Side-chain substitutions in a minibinder against an RRP5 homolog

The target is protein RRP5 homolog isoform X2 from Eriocheir sinensis, possibly a single domain of it.

Target sequence: MDFETMLQGSPNSSAVWIQFVSFHLESAEVDKAKAVARRALQVMDAQEEEERLNVWTVLLRLEVLYGGPESVAEAYREALATNDQLKVHLAMAMVYAESENPWRPRGCTSTCPRSSVRS

Starting binder sequence: MKLSIEETLYAQRDGGARLQSIIKNGTEAEIRDFALDQLADPDLPPGAREMFELVVETVERRAQ

Predicted complex (target, then binder):
Amino acid sequence: MDFETMLQGSPNSSAVWIQFVSFHLESAEVDKAKAVARRALQVMDAQEEEERLNVWTVLLRLEVLYGGPESVAEAYREALATNDQLKVHLAMAMVYAESENPWRPRGCTSTCPRSSVRS
Amino acid sequence: MKLSIEETLYAQRDGGARLQSIIKNGTEAEIRDFALDQLADPDLPPGAREMFELVVETVERRAQ
């Protein structure tokens, strides 16, 4: 698959950029996968807010899974500065939900309060 | 904890579609309600819990 040719035709397609990220992840090249995501955000038009958010979500996921707390905090701060805050919080919530229990539910903790949503 | 590479690839494809569906199809009130449903799960990871709480807070602040 020649991603550079595909991106010449579809430079704003998050789907194509994410395939490129995934190509590097299949080769365990996490730093290159992050670099592709960062390049996408430099290339994609600013008005492509939904496509750009999809790429921000990929970058946030990679930092949560393979980075550390400082790199996660930096990427989160950057995403908040350039996207709708509500959408960034939602994206980050979903990344954490899938990252903590990706292939099966964990066993129940001994006590889990199901507290009200406004405590 | 790390996902395997294959699990990460699946999460990127599936998670992106879920997020996009919620944002495109939902009002902010429906997004808040989705977050409240997630918060009702006692097994919700702590990081996800903090972020869904921020989702609810943000929607409620905007509705004022």
């Amino acid at each position: 698959m020649d991603f550079e040719t595909m991106l010449q035709g579809s430079p704003n397609s998050s789907a194509v950029w994410i395939q490129f990220v995934s190509f590097h992840l299949e080769s365990a090249e996490v730093d290159k996968a992050k670099a592709v995501a960062r390049r996408a955000l430099q290339v994609m038009d600013a008005q492509e807010e939904e496509e750009r958010l999809n790429v921000w979500t990929v970058l946030l996921r990679l930092e949560v899974l393979y980075g550390g707390p400082e790199s996660v905090a930096e990427a989160y701060r950057e995403a908040l500065a350039t996207n709708d805050q509500l959408k960034v919080h939602l994206a980050m919530a979903m990344v954490y939900a899938e990252s903590e229990n990706p292939w099966r539910p964990r066993g129940c903790t001994s006590t889990c309060p199901r507290s009200s949503v406004r405590s | 904890m790390k996902l395997s590479i294959e699990e990460t690839l699946y999460a990127q494809r599936d998670g992106g579609a879920r997020l996009q569906s919620i944002i495109k199809n939902g009002t902010e009130a429906e997004i808040r309600d989705f977050a409240l449903d997630q918060l009702a799960d006692p097994d919700l990871p702590p990081g996800a819990r903090e972020m869904f709480e921020l989702v609810v807070e943000t929607v409620e602040r905007r509705a004022q």

All structures and binding effects described here are computed predictions rather than measurements.

The first variant, with isoleucine in place of Leu9, lysine in place of Glu28 and isoleucine in place of Leu39, is predicted to be far less able to bind than the starting design, which remains the template. Ile9 retains the packing against the target's Ser22, Leu25 and Glu26, and position 39 makes no steady contact. Lys28, however, leaves target Leu86, and binder Gln12 loses its hydrogen bond to target Ser22.

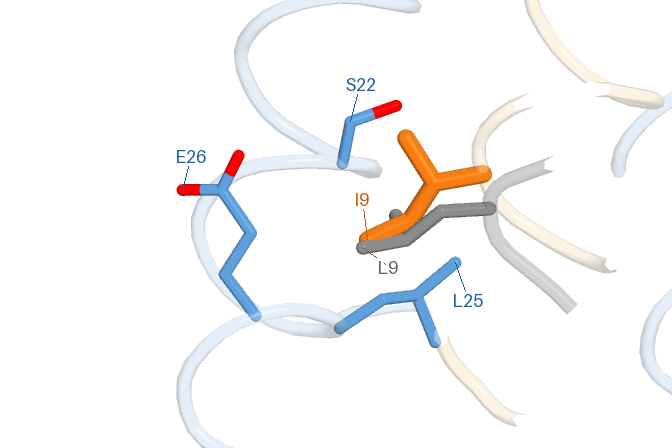
Isoleucine in place of Leu9 beside target Ser22, Leu25 and Glu26, with the old side chain gray, the new one orange and target residues blue. Throughout, dashed lines are the polar contacts of just the one model drawn; only those that persist from model to model count as bonds in the text.

Following substitution of asparagine for Arg18, proline for Leu19 and methionine for Phe34, the modelled complex is less stable. Leu19, in the first helix, lies against the target's Thr57, Leu90, Ala91 and Met94, whereas proline reaches only Met94 and probably strains the helix. Asn18 loses target Met94, Met34 only grazes target Leu90, and the binder shifts.

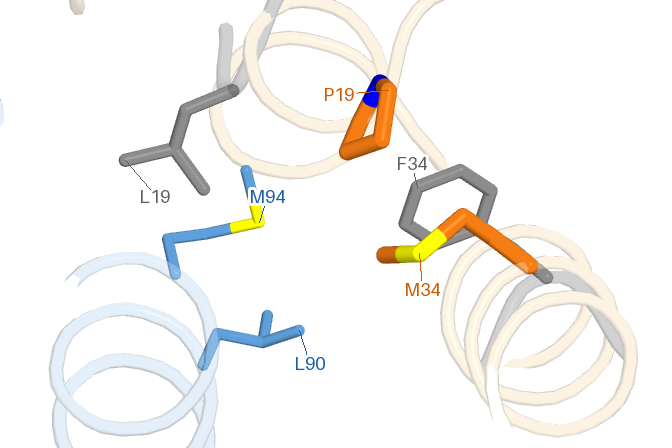
Proline and methionine in place of Leu19 and Phe34 near target Leu90 and Met94, with the old binder laid onto the new pose.

With phenylalanine in place of Leu19, glutamate in place of Met51 and glutamine in place of Val55, the expected result is much poorer binding. No reliable arrangement of the complex emerges, so the new contacts are unknown. In the template, Met51 and Val55 of the third helix cover a largely nonpolar target surface including Leu86, Leu90, Met92 and Ala93, where burying polar groups would plausibly be costly.

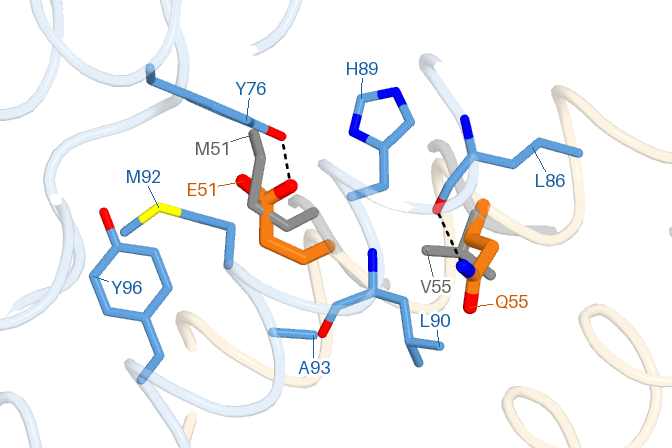
Glutamate and glutamine in place of Met51 and Val55, with target Leu86, Leu90, Met92 and Ala93.

Predicted binding moves downward with glutamine in place of Ser4, threonine in place of Ile5 and phenylalanine in place of Leu36. Thr5 still meets the target's Leu25, though with less nonpolar surface to offer, while Gln4 is peripheral and Phe36 makes no steady contact. The binder shifts, breaking the hydrogen bonds from its Thr8 and Gln12 to target Tyr66 and Ser22.

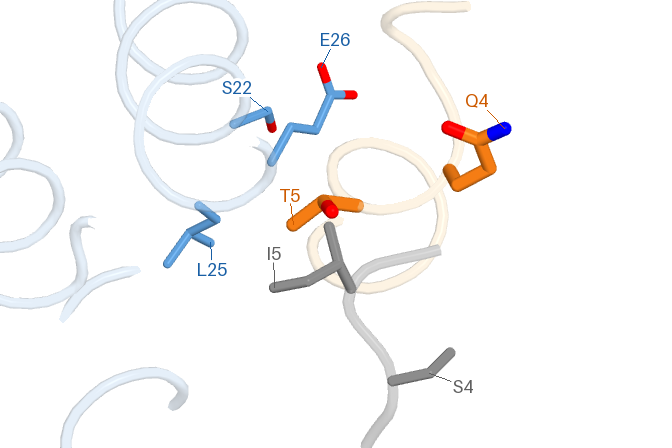
Threonine and glutamine in place of Ile5 and Ser4 near target Ser22, Leu25 and Glu26, with the old binder laid onto the new pose.

A variant with valine in place of Glu7, glutamate in place of Ala11 and methionine in place of Leu19 is thought to be less able to bind. Val7 gains the target's Leu25 in a shifted complex, but Glu11 finds no steady partner and Met19 keeps only target Met94. Hydrophobicity alone may therefore be insufficient at position 19, with leucine's branched shape also mattering.

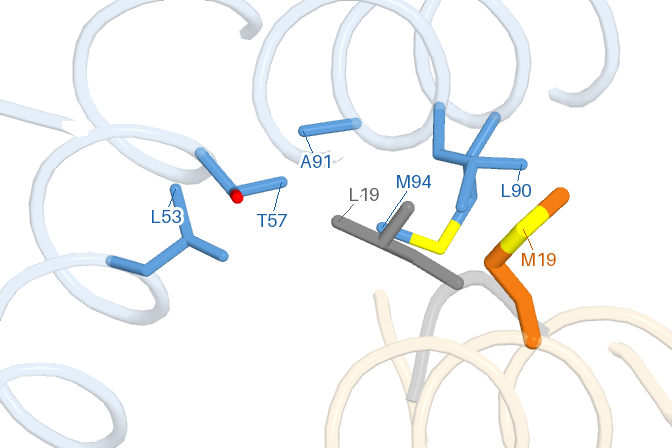
Methionine in place of Leu19, with target Thr57, Leu90, Ala91 and Met94.

With tyrosine in place of Leu39, glutamate in place of Ala40 and glutamine in place of Ala48, the computed complex is much less stable. Positions 39 and 40 make no steady target contact before or after. Ala48 sits against the target's Tyr96 and Ala97, while the longer glutamine exchanges Tyr96 for Ala93. The accompanying displacement suggests that space here is limited.

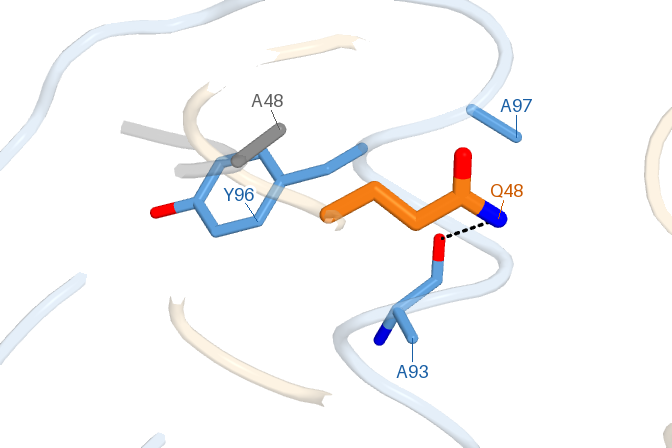
Glutamine in place of Ala48, with target Ala93, Tyr96 and Ala97.

Arginine in place of Lys2, leucine in place of Ile5 and proline in place of Val55 yield far weaker predicted binding. The binder cannot be placed with confidence. The first two changes are chemically conservative, so proline is the likeliest cause: it removes a backbone hydrogen-bond donor from the third helix just where valine meets the target's Leu86, His89 and Leu90.

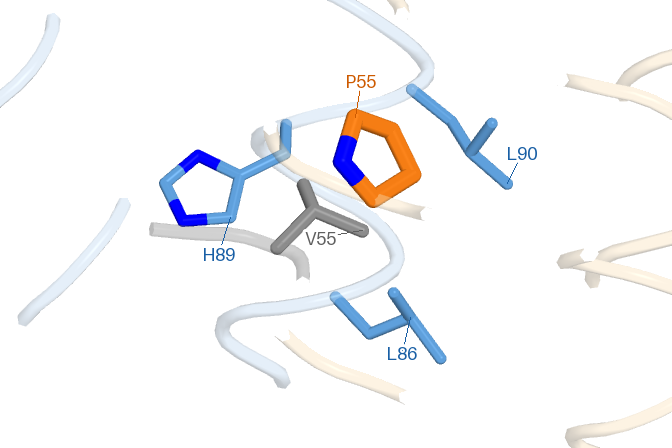
Proline in place of Val55, with target Leu86, His89 and Leu90.

Modelled binding declines with lysine in place of Ile22, glutamine in place of Glu28 and valine in place of Leu36. Gln28 preserves the contact with the target's Leu86, and position 36 stays out of the interface. Lys22 loses isoleucine's packing on target Met94, a nonpolar partner presumably ill suited to a charged side chain, and binder Arg18 also leaves Met94 as the complex rearranges.

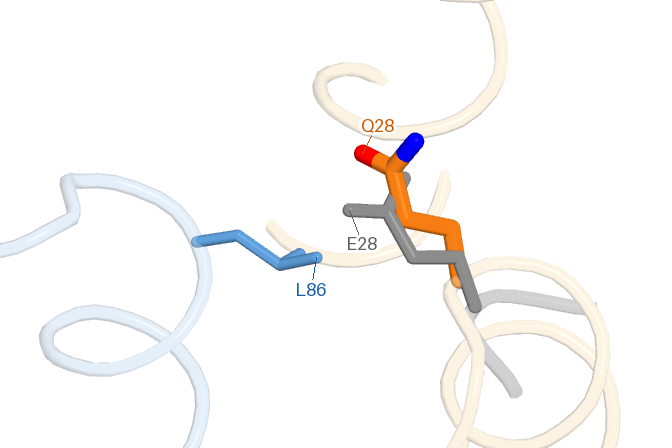
Glutamine in place of Glu28, with target Leu86.

The variant carrying alanine in place of Glu28, tyrosine in place of Phe52 and glutamate in place of Arg62 is expected to be much less able to bind. Tyr52 keeps the target's Ala93 and adds Leu90, but Ala28 no longer reaches target Leu86. Glu62 abolishes the salt bridge to target Asp84 and may repel it, since both are negatively charged.

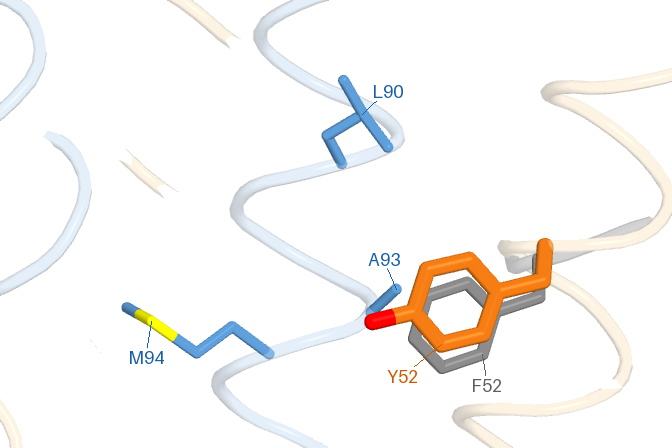
Tyrosine in place of Phe52, with target Leu90, Ala93 and Met94.

Following substitution of aspartate for Glu7, glutamate for Arg18 and aspartate for Glu28, the predicted complex is far less stable. Position 7 remains without a steady contact, Glu18 loses the target's Met94, and the shorter Asp28 scarcely reaches target Leu86. The binder shifts and its Thr8 parts from target Leu65 and Tyr66. Added negative charge near target Glu98 may contribute.

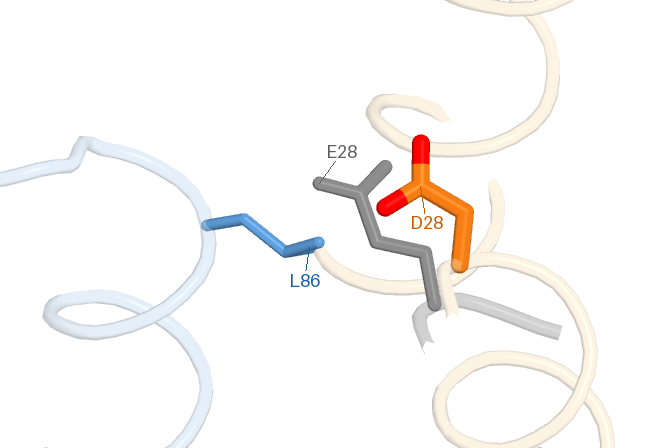
Aspartate in place of Glu28, with target Leu86.

With alanine in place of Ile5, histidine in place of Asp43 and histidine in place of Leu54, the model gives much weaker binding. His54 still packs on the target's His89, and loop position 43 gives up only glancing contacts. Ala5 meets target Glu26 instead of Leu25 in a shifted complex, suggesting that the larger isoleucine helps seat the first helix.

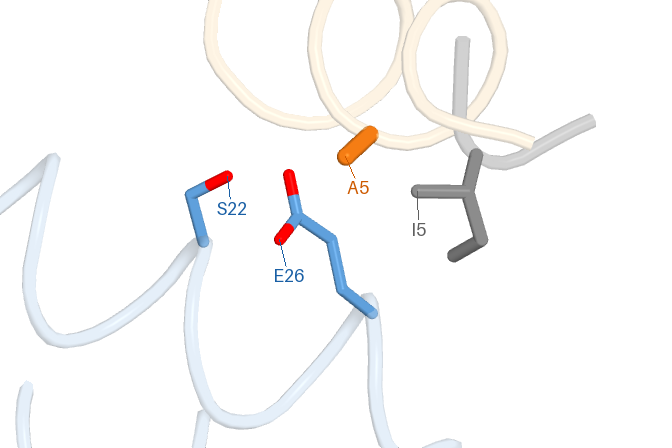
Alanine in place of Ile5 near target Ser22 and Glu26, with the old binder laid onto the new pose.

Predicted binding moves upward with methionine in place of Gln12, leucine in place of Ile23 and alanine in place of Met51. Met12 trades a hydrogen bond to the target's Ser22 and packing on Arg61 for contact with Leu25, keeping Val58; a flexible nonpolar chain plausibly suits these aliphatic neighbours. Leu23 adds target Leu90 to Lys87. Ala51 relinquishes target Tyr76 and Tyr96 but retains Met92 and Ala93, so bulk there appears dispensable. The individual contributions cannot be separated, and all three substitutions enter the template.

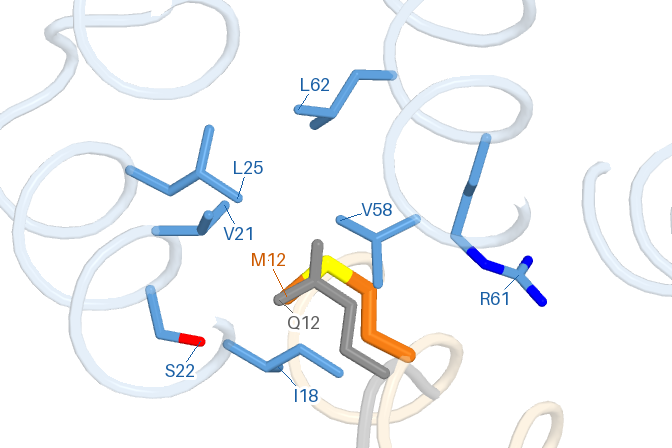
Methionine in place of Gln12, with target Ser22, Leu25, Val58 and Arg61.

Valine in place of Leu9, valine in place of Phe52 and isoleucine in place of Leu54 are thought to leave the binder far less able to bind than this new template. Val52 and Ile54 keep their target partners, Ala93 and His89. The shorter Val9 loses target Leu25 and only brushes Ser22 and Glu26, and the binder shifts. These β-branched residues may also destabilize its helices.

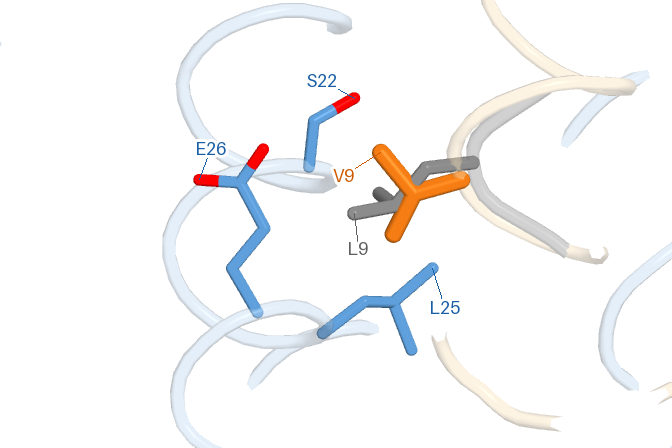
Valine in place of Leu9, with target Ser22, Leu25 and Glu26.

With phenylalanine in place of Leu19, glutamate in place of Asp41 and serine in place of Thr58, the modelled complex is much less stable. Ser58 retains the target's Leu86, and position 41 loses only a marginal contact. Phe19 keeps target Leu90, Ala91 and Met94 but loses Thr57. The ring may fit poorly, as the binder moves and its Lys2 and Leu3 leave target Leu65.

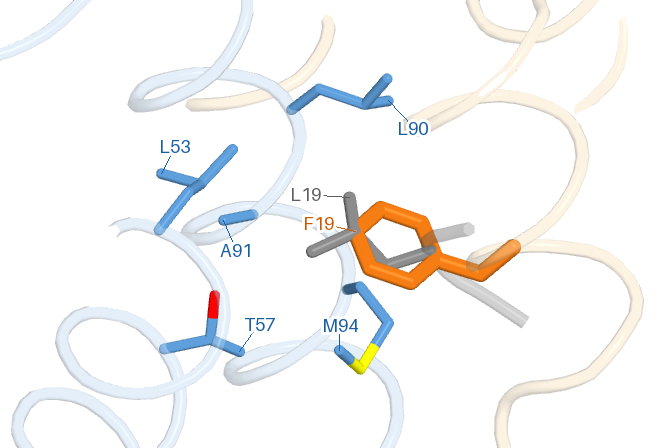
Phenylalanine in place of Leu19, with target Thr57, Leu90, Ala91 and Met94.

Asparagine in place of Ala11, leucine in place of Ile22 and isoleucine in place of Val59 give poorer predicted binding. Asn11 reaches the target's Glu98 but forfeits alanine's packing and backbone hydrogen bond with Arg61. Ile59 stays on target Leu86, while Leu22 holds Leu90 but loses Met94. Binder Leu19 also leaves Met94, and the new contact there from binder Phe34 apparently does not compensate.

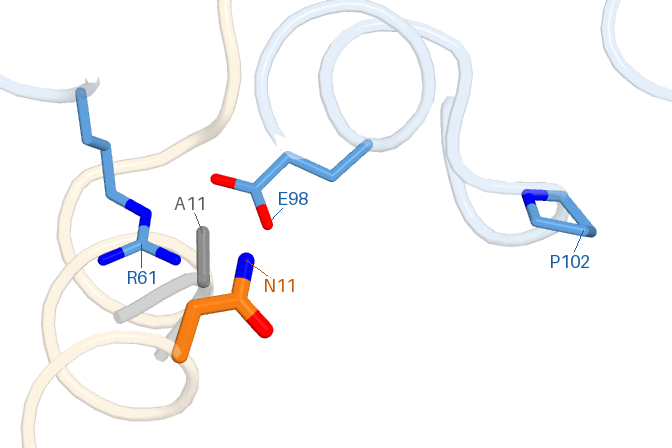
Asparagine in place of Ala11, with target Arg61, Glu98 and Pro102.

Computed binding rises with leucine in place of Ala11, serine in place of Gly26 and asparagine in place of Pro45. Leu11 loses the backbone hydrogen bond but spans the target's Arg61, Glu98 and Pro102, probably lying against their nonpolar carbons. In the loop before the third helix, Asn45 exchanges target Ala97 for Tyr96 and Glu100, hydrogen bonding to the latter. Ser26 only skims target Thr111. The binder resettles with Met12 against target Arg61 and Leu62. The gain belongs to the three substitutions jointly, and all join the template.

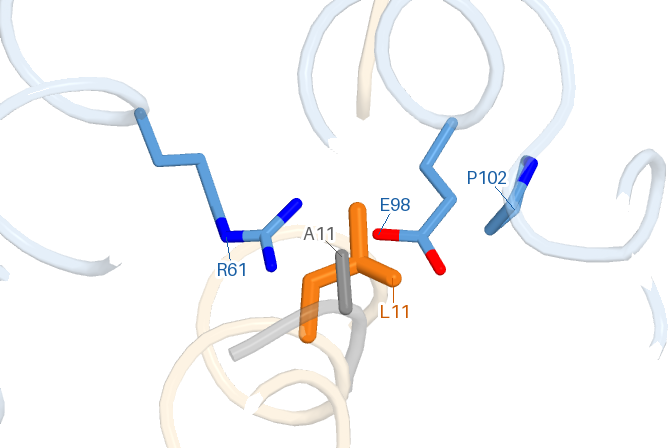
Leucine in place of Ala11, with target Arg61, Glu98 and Pro102.

A variant with alanine in place of Ser21, alanine in place of Asn25 and proline in place of Val59 is predicted to be far less able to bind than the updated template. Neither alanine site has a steady target contact before or after. Pro59 loses the target's Leu86, and binder Arg62 loses its salt bridge to target Asp84, consistent with distortion of the end of the third helix.

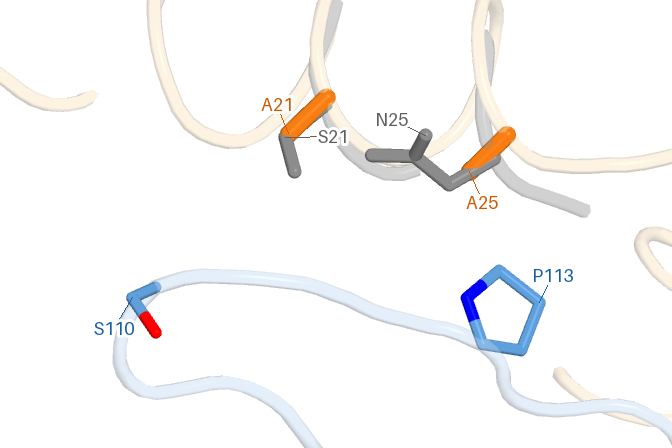
Alanines in place of Ser21 and Asn25, with target Ser110 and Pro113.

Following substitution of tyrosine for Phe34, arginine for Asp41 and tyrosine for Phe52, the modelled complex is about equally stable, and the template is retained. Tyr34 keeps the target's Leu90 while losing Cys108, Tyr52 keeps target Ala93, and Arg41 has no steady partner. Both aromatic sites seem to accommodate a hydroxyl, which suggests that Tyr52 was not the main liability when paired with Ala28 and Glu62.

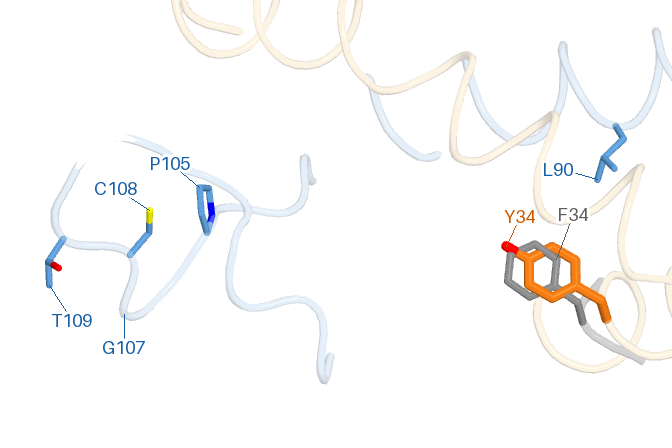
Tyrosine in place of Phe34, with target Leu90 and Cys108.

With tyrosine in place of Arg18, glycine in place of Glu30 and glutamine in place of Phe52, predicted binding moves appreciably neither up nor down, and the template stands. Tyr18 replaces a salt bridge to the target's Glu98 with packing on Met94 and Arg104, possibly an even exchange. Gly30 gives up only a faint contact, and Gln52 still meets target Ala93, so a ring seems unnecessary there.

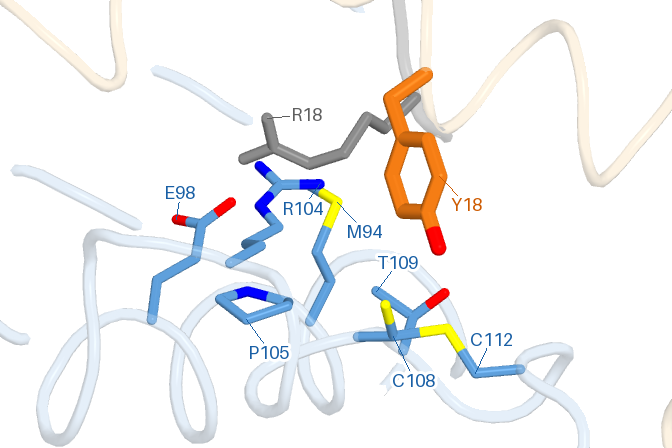
Tyrosine in place of Arg18, with target Met94, Glu98 and Arg104.

The best design therefore carries Leu11, Met12, Leu23, Ser26, Asn45 and Ala51. It is predicted to bind far better than the starting design, with a confidently modelled interface.

Final binder sequence: MKLSIEETLYLMRDGGARLQSILKNSTEAEIRDFALDQLADPDLNPGAREAFELVVETVERRAQ

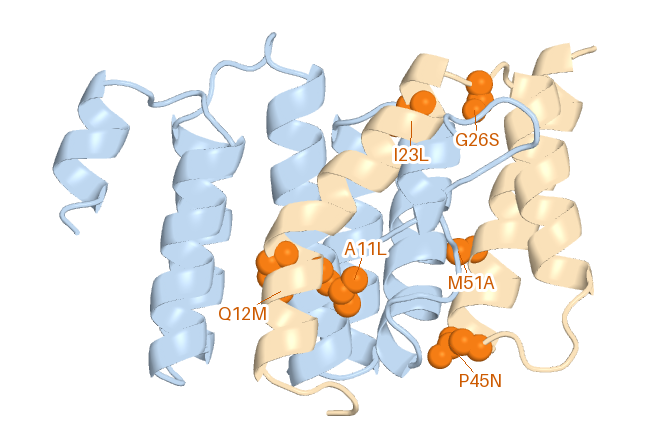
The final complex, with the target pale blue, the binder pale orange and side chains that differ from the start as orange spheres.

The predictions favor a binder that covers two largely nonpolar regions of this target, although grouped substitutions make each positional preference an inference. Around the target's Leu25, Val58, Arg61 and Leu65, and out to Pro102, they favor sizeable nonpolar side chains on the first helix: Ile5, Leu9, Leu11 and Met12. Along the target's Leu86 to Ala97, they favor Leu19, Ile22, Leu23, Val55 and Val59, an aromatic residue at 34, and small residues at 48 and 51. Every variant replacing binder Leu19 or Glu28 fares worse in the models, whereas position 52 accepts tyrosine or glutamine.

At the margins, the favored polar pairings are binder Arg62 with target Asp84, binder Asn45 with target Glu100, and binder Arg18 with target Glu98, although tyrosine can also serve at 18. The predictions disfavor proline within the contacting helices, shortened side chains at 5 and 9, polar or charged residues at 11, 22, 51 and 55, and charge reversal at 18 or 62.